# Edits to a nanobody directed at HypA

A helical lysine, surrounded by several side chains of the starting nanobody, is the most distinctive residue of this site on the hydrogenase maturation factor HypA from a Lentisphaerota bacterium. All structures and binding effects described here are computed, and none is measured.

Target sequence: MHELAIATALAESLIEYMQKHNVKVSCAHVRVGLLSGIDPVALEFAWEPAVENFAGCGLENCKLKINQALLQHRCSECGKVFEFKNWQIECPECKKETLRRESGSEFVLESIEVEDV

Starting nanobody (VHH) sequence: QVQLVQSGGGLVQAGGSLRLSCAASVRDFSTLLMGWYRQAPGKQRELVADITRFGFTFYADSGKGRFTISRDNAKNTVYLQMNRLKPEDTAVYYCHAFAAGEDFPMAWGQGTQVTVSS

Folding the sequences together gives this model.
């Protein structure tokens, strides 16, 4: 239910973009953070019904590609970025509690593939 | 009828930042696709960024990773945050609104000059 609402909003946004720019979108690439509250499997299943709500609008063959991103952390001592499945506080290099989480809640349309109409 | 009033802009050194604002005089701002275009001397007006009513964003390659579009529906305002500015970003920047399904679907702001010096 939550993922269907998100997929529907994405489909509506792609339709507006296609209408404004007179293009067809063949693929949408989204990045989903682990802490976003969005289940990528559920989002994938929600895509087809979401597109069906807009039959005839040009999305019938648009594919959704989902990249689930790990949690990025930056060490305040060495500046290096590390990715983990969980929130972490200890830098693997410095062995100090210097990590700060910098990602995890994102839901971003990273790119689209378009064709002229 | 949508009226768009822009603010921000000016002269900045390369590597600097600017934030452009565009306030809309409209009843249903939250239903509009908003965006920014720019036009450099001797060039065609080109897309910089769009933001949909749901907050999905689209960026032209020239500013991707450096520019961020955002909207505040409570203030009927769209913003363009421009970081790590380059001399080639020098242009007049235009706010626009797109209302899908309307007879007059686009509106434009008055334009604001952004000049990036070396």
């Amino acid at each position: 239910m939550h993922e269907l609402a998100i997929a529907t909003a994405l489909a509506e946004s792609l339709i507006e973009y296609m209408q404004k720019h007179n293009v067809k979108v063949s693929c949408a690439h989204v990045r989903v953070g682990l802490l976003s509250g969005i289940d990528p499997v559920a989002l994938e299943f929600a895509w087809e019904p979401a597109v069906e709500n807009f039959a005839g609008c040009g999305l019938e063959n648009c594919k959704l590609k989902i990249n689930q991103a790990l949690l990025q952390h930056r060490c305040s001592e060495c500046g290096k970025v590390f990715e983990f499945k969980n929130w972490q506080i200890e830098c693997p290099e410095c062995k100090k509690e210097t990590l700060r989480r910098e990602s995890g809640s994102e839901f971003v349309l990273e790119s689209i593939e378009v064709e002229d109409v | 009828q949508v009226q768009l009033v822009q603010s921000g802009g000016g002269l900045v050194q390369a590597g600097g930042s600017l934030r452009l604002s565009c306030a809309a005089s409209v009843r249903d701002f939250s239903t509009l696709l908003m965006g920014w275009y720019r036009q450099a001397p001797g060039k065609q007006r080109e897309l910089v960024a769009d933001i949909t009513r749901f907050g999905f964003t689209f960026y032209a390659d020239s500013g991707k990773g450096r520019f961020t579009i955002s909207r505040d529906n409570a203030k009927n305002t769209v913003y363009l945050q421009m970081n790590r500015l380059k001399p080639e970003d020098t242009a007049v920047y235009y706010c626009h609104a797109f209302a899908a399904g309307e007879d007059f679907p686009m509106a434009w702001g008055q334009g604001t000059q952004v000049t990036v010096s070396s």

Numbering is sequential along each chain and follows no antibody scheme. The lysine is target K20, initially contacted by binder L33, Y37, D50, H96, F98 and M106. The binder's CDR2 extends along the same helix and reaches strand residues F107, L109 and I112 of the target. Each design is compared with the parent sequence, meaning the best one obtained up to that point.

## Design 1: L33V

With L33V, the binder is predicted to bind the target less readily. In CDR1, L33 rests against target E16 and K20, whereas the shorter valine reaches only E16. Reduced coverage of the lysine probably accounts for the loss, and the edit is dropped.

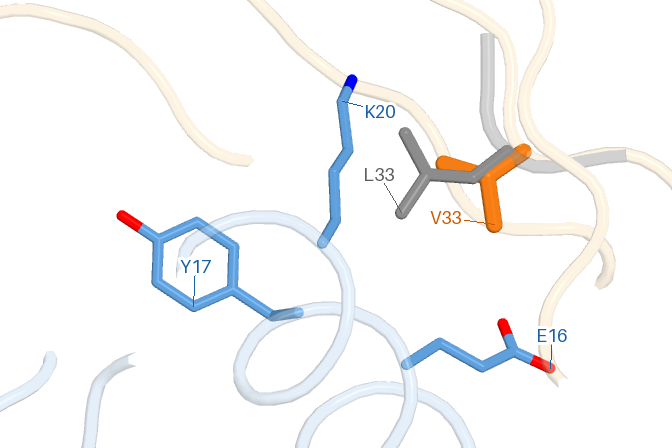
Binder edit L33V near target E16, Y17 and K20, with the old side chain in gray, the new one in orange and target residues in blue. The close-ups each come from a single predicted structure, whose polar contacts are dashed; only those that persist from model to model count as bonds in the text.

## Design 2: D50S

As long as D50S is included, the binder is expected to fall far short of the parent sequence. D50 in CDR2 lies against target K20, forms a salt bridge with it and hydrogen-bonds to target H21. The variant cannot be placed reliably on the target, plausibly because a neutral serine cannot pair with the lysine's charge. D50 is retained.

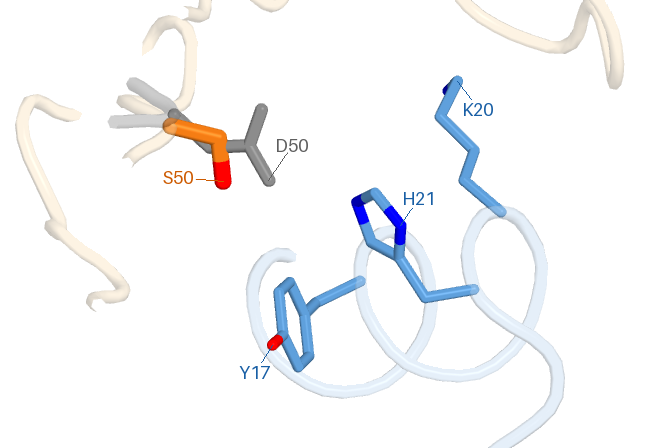
Binder edit D50S near target Y17, K20 and H21.

## Design 3: L33F

Were the binder to take on L33F, the predicted result would be improved binding. Phenylalanine keeps the contacts with target E16 and K20 and adds Y17, suggesting that a broad ring covers this part of the helix better than leucine. Binder D50 loses its packing against K20 but keeps the salt bridge. L33F enters the parent sequence.

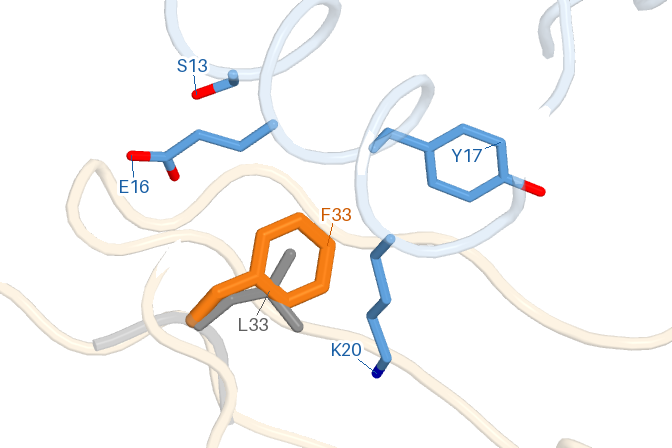
Binder edit L33F near target S13, E16, Y17 and K20.

## Design 4: F58V

The computed effect of F58V is much weaker binding. F58 in CDR2 spans target L14 and Y17 on the helix and L109 and I112 on the strand. Valine keeps only Y17, and binder M106 also parts from target K20. Although hydrophobic, valine appears too small to bridge helix and strand, and F58 stays.

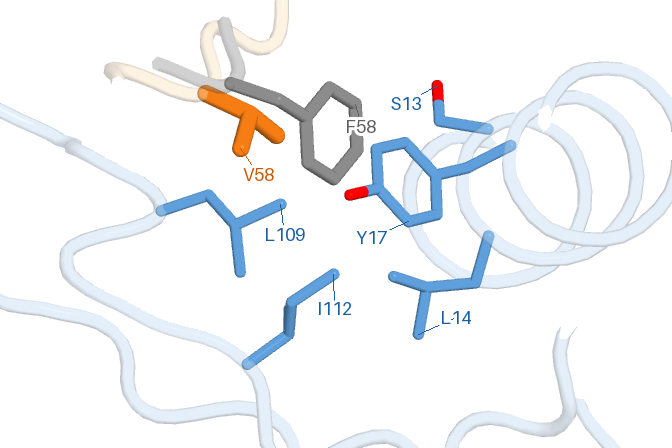
Binder edit F58V near target S13, L14, Y17, L109 and I112.

## Design 5: F54L/F98P

Checked in silico, F54L/F98P looks like a major downgrade. Leucine at CDR2 position 54 preserves the contacts with target A9 and E12. In CDR3, proline gives up those of F98 with target Q19 and K20, and binder H96 and M106 also disengage from K20. Proline may distort this loop, but the effects of the two edits cannot be separated. Neither is kept.

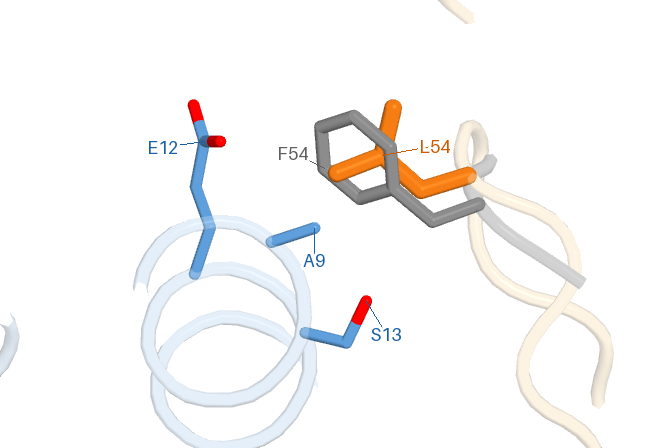
Binder edit F54L near target A9, E12 and S13.

## Design 6: R53H/F98H

Carrying R53H/F98H, the binder is predicted to engage the target far less readily. In the parent sequence, R53 of CDR2 forms salt bridges with target E12 and E16, while F98 covers target Q19 and K20. The variant has no dependable modelled placement. Histidine, mostly neutral yet polar, could weaken both the charge pairing and the packing, so neither edit can be singled out. Both are dropped.

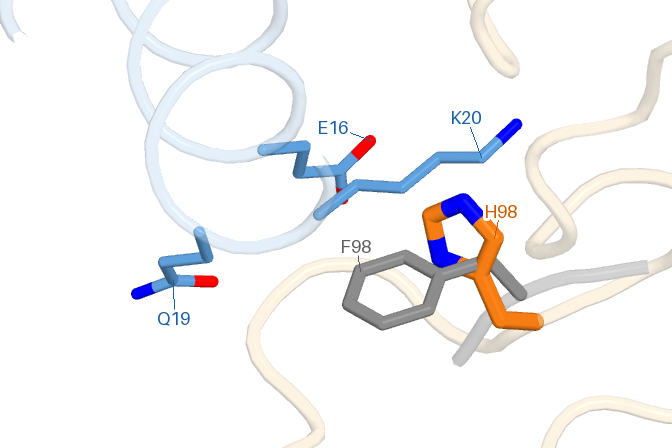
Binder edit F98H, superposed on the earlier design's pose, near target E16, Q19 and K20.

## Design 7: F104Y

With F104Y included, the binder is expected to track the parent sequence closely. Neither ring makes a lasting target contact at this CDR3 position, which probably explains why the hydroxyl matters little. The contact between binder M106 and target K20 disappears without evident cost. The parent sequence keeps F104.

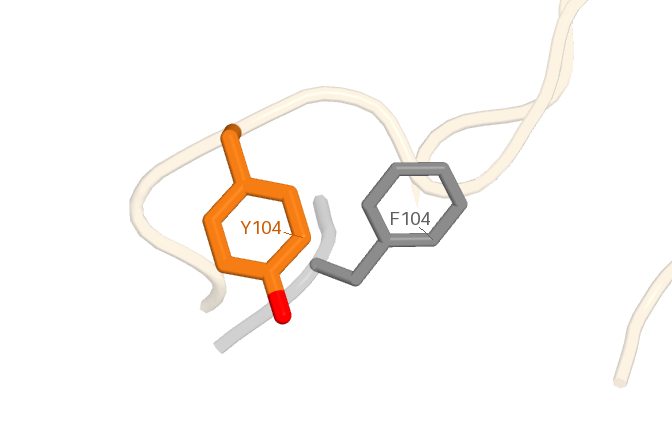
Binder edit F104Y, with the old binder superposed on the new pose and no target residue near enough to draw.

## Design 8: F56Y

Adopting F56Y would bring a large predicted loss of binding. F56 in CDR2 occupies a mostly nonpolar patch formed by target A9, L10, S13, F107 and L109. No trustworthy arrangement emerges for the variant, but a tyrosine hydroxyl could crowd this patch or be buried without a hydrogen-bond partner. The edit is set aside.

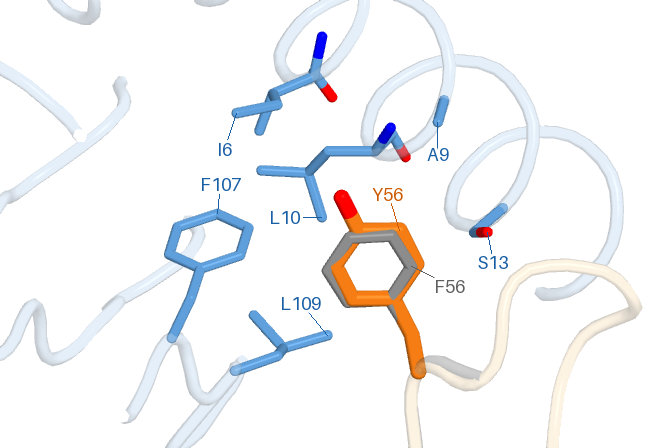
Binder edit F56Y, superposed on the earlier pose, near target I6, A9, L10, S13, F107 and L109.

## Design 9: F58A

For F58A, the calculation gives far weaker binding. Alanine removes the ring that joins target L14, Y17, L109 and I112, and the binder's position becomes uncertain. As with valine, the likely cost is hydrophobic surface left uncovered. F58 is retained.

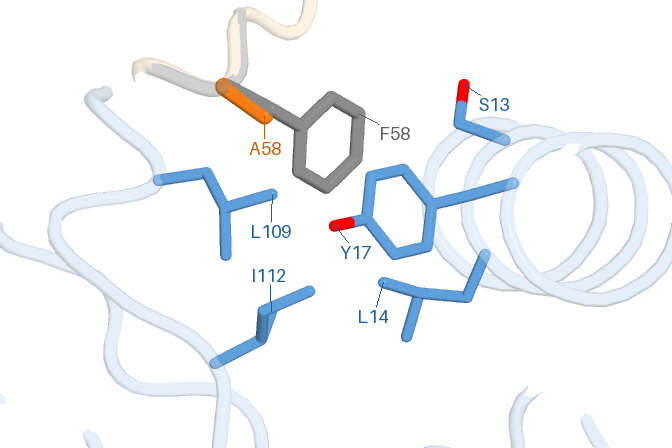
Binder edit F58A, superposed on the earlier pose, near target S13, L14, Y17, L109 and I112.

## Design 10: D50S

Examined in silico with F33 now present, D50S looks like a severe downgrade. The parent's aspartate pairs with target K20 and hydrogen-bonds to H21, while the serine variant again lacks a well-defined complex. The added packing from binder F33 apparently cannot replace these polar interactions, and D50 stays.

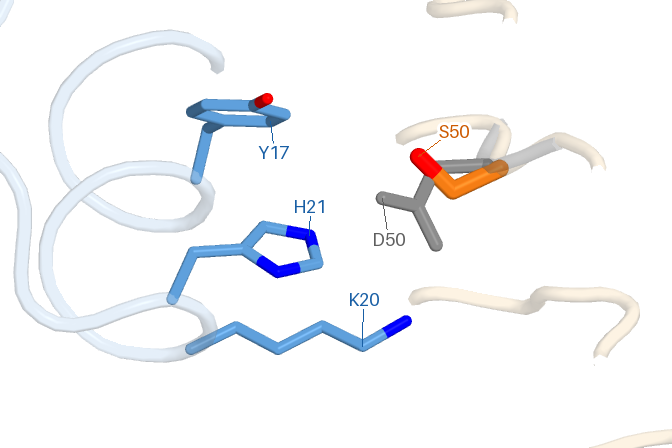
Binder edit D50S, superposed on the earlier pose, near target Y17, K20 and H21.

## Design 11: D50Y

With D50Y, the binder is modelled to bind much less readily. Tyrosine can form hydrogen bonds, but it puts a bulky neutral ring where a compact carboxylate meets target K20 and H21. No reliable geometry is obtained, so lost charge and crowding both remain possible causes. The edit is not kept.

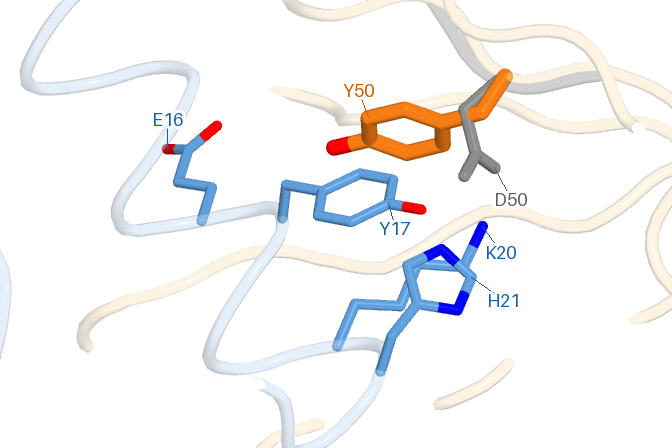
Binder edit D50Y, superposed on the earlier pose, near target E16, Y17, K20 and H21.

## Design 12: F56M

As long as it carries F56M, the binder is expected to trail the parent sequence by a wide margin. Methionine is nonpolar but lacks the flat, rigid face that F56 presents to target A9, L10, S13, F107 and L109, and its own contacts cannot be assigned. Together with F56Y, this suggests that the patch selects for both shape and hydrophobicity. F56 remains.

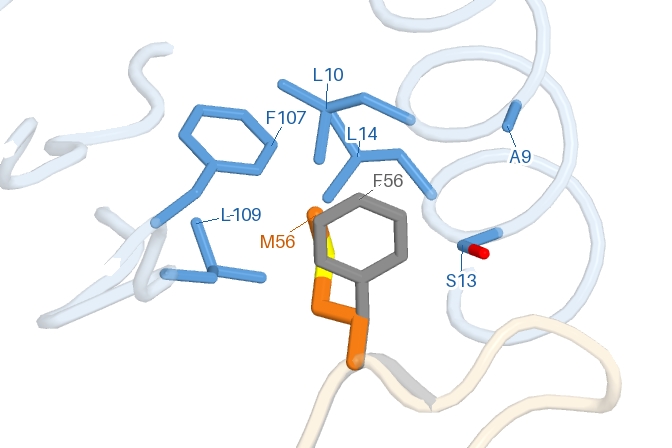
Binder edit F56M, superposed on the earlier pose, near target A9, L10, S13, L14, F107 and L109.

## Design 13: F33Y

Were the binder to acquire F33Y, predicted binding would decline. Tyrosine still meets target E16 and K20 but loses Y17, the contact gained with phenylalanine. The hydroxyl may shift the ring away from that residue. F33 is retained.

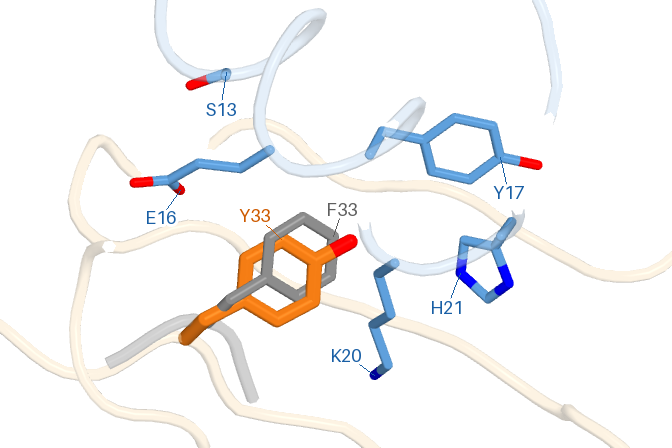
Binder edit F33Y near target S13, E16, Y17, K20 and H21.

## Design 14: F58N

Computed binding for F58N is much weaker. A small polar amide replaces the ring lying against target L14, Y17, L109 and I112, and no convincing complex results. The shared outcome of valine, alanine and asparagine points to a need for a large nonpolar surface here. The parent sequence is unchanged.

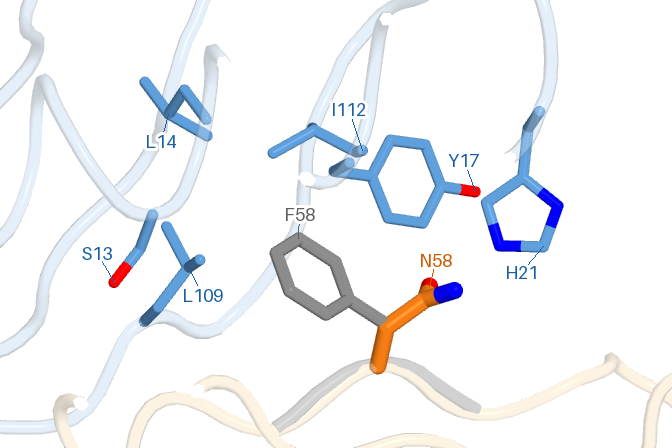
Binder edit F58N, superposed on the earlier pose, near target S13, L14, Y17, H21, L109 and I112.

## Design 15: F54H

Assessed in silico, F54H looks like an upgrade. Histidine preserves the ring packing against target A9 and E12 and adds a hydrogen bond to E12. A ring able to donate to the carboxylate probably suits this partly acidic surface, even though binder F58 loses contact with target L14. F54H joins L33F in the parent sequence.

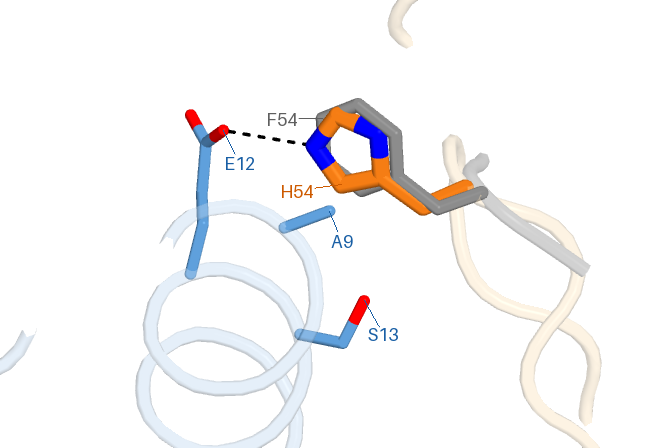
Binder edit F54H near target A9, E12 and S13.

## Design 16: T52S/R53K

Given T52S/R53K, the binder is predicted to bind more readily. Both CDR2 edits conserve their contacts: serine touches and hydrogen-bonds to target S13, and lysine keeps the salt bridges with target E12 and E16. Elsewhere, binder F58 gains target S13 and regains L14, while binder framework residue K64 recovers its initial hydrogen bond to the backbone of target E110. The smaller side chains may let the loop settle more closely, although neither edit can be credited alone. Both are carried forward.

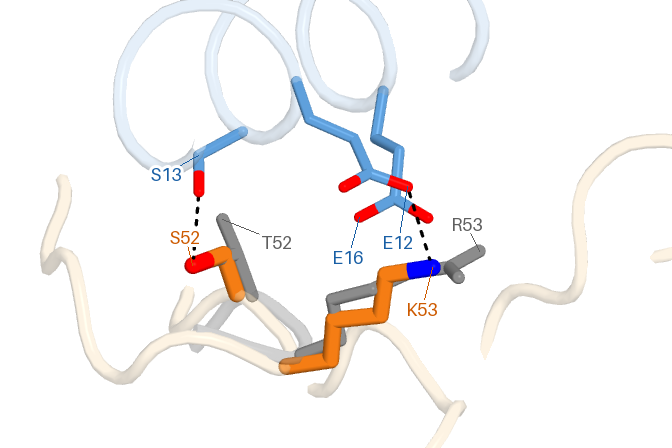
Binder edits T52S/R53K near target E12, S13 and E16.

## Design 17: D50G

With D50G present, the binder is expected to perform far below the parent sequence. Glycine has no side chain to offer target K20 or H21 and may also loosen the backbone. The variant's placement is unresolved. Like serine and tyrosine, it lacks the carboxylate, which is the simplest common explanation. D50 is kept.

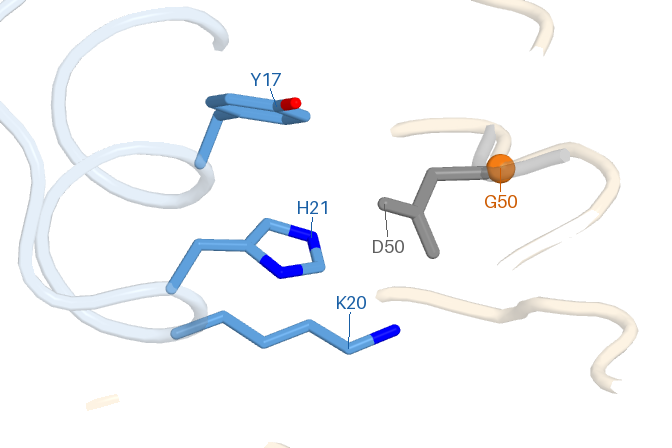
Binder edit D50G, superposed on the earlier pose, near target Y17, K20 and H21.

## Design 18: H96Q

Taking on H96Q would leave predicted binding about the same. Glutamine at this CDR3 position keeps the hydrogen bond to target K20 but loses histidine's packing against it, while binder framework residue Y37 gains a hydrogen bond to the same lysine. These changes may offset each other, and H96 stays.

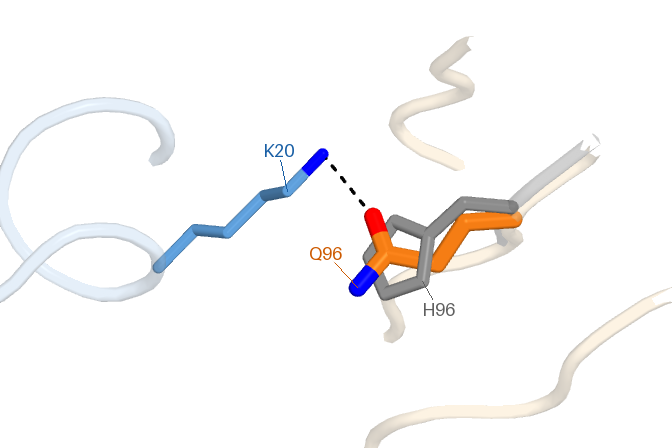
Binder edit H96Q near target K20.

## Design 19: S52R

The computed result for S52R is far weaker binding. S52 sits directly against the helix, hydrogen-bonded to target S13. The arginine variant cannot be positioned with confidence, probably because its long, charged side chain does not fit a space that accepts serine or threonine. The edit is dropped.

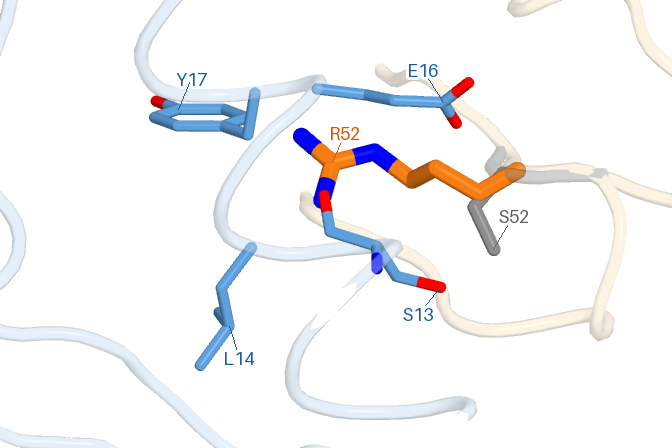
Binder edit S52R, superposed on the earlier pose, near target S13, L14, E16 and Y17.

## Final sequence and preferences of the site

The best sequence overall is that of design 16, which carries L33F/T52S/R53K/F54H. It is predicted to bind far better than the starting nanobody, and its interface is modelled with confidence.

Final sequence: QVQLVQSGGGLVQAGGSLRLSCAASVRDFSTLFMGWYRQAPGKQRELVADISKHGFTFYADSGKGRFTISRDNAKNTVYLQMNRLKPEDTAVYYCHAFAAGEDFPMAWGQGTQVTVSS

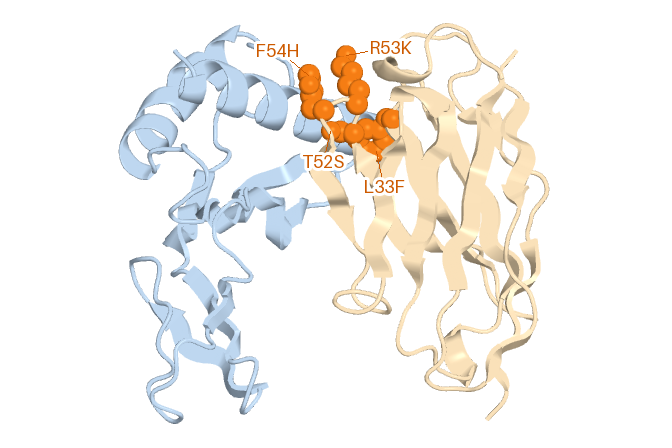
The whole final complex, with the target in pale blue, the binder in pale orange and side chains that differ from the start as orange spheres.

The predictions favor a binder that combines charge pairing at target K20 with aromatic packing between the helix and strand. Binder position 50 is best served by aspartate, which engages target K20 and H21. Binder positions 56 and 58 favor phenylalanine, the first over target A9, L10, F107 and L109, and the second over target L14, Y17, L109 and I112. Phenylalanine is also preferred at binder position 33, where it reaches target Y17 as well as E16 and K20.

Along the polar part of the helix, the favored binder has a small hydroxyl residue at 52 for target S13, a positive charge at 53 for target E12 and E16, and histidine at 54 to hydrogen-bond with E12. Support for S52 and K53, and for keeping F98 against target Q19 and K20, comes largely from paired edits. Binder position 96 accepts histidine or glutamine, and 104 accepts phenylalanine or tyrosine.

The predictions argue against removing the carboxylate at binder position 50, shrinking 58, placing valine at 33 or methionine at 56, adding a ring hydroxyl at either 33 or 56, and introducing a long, charged side chain at 52.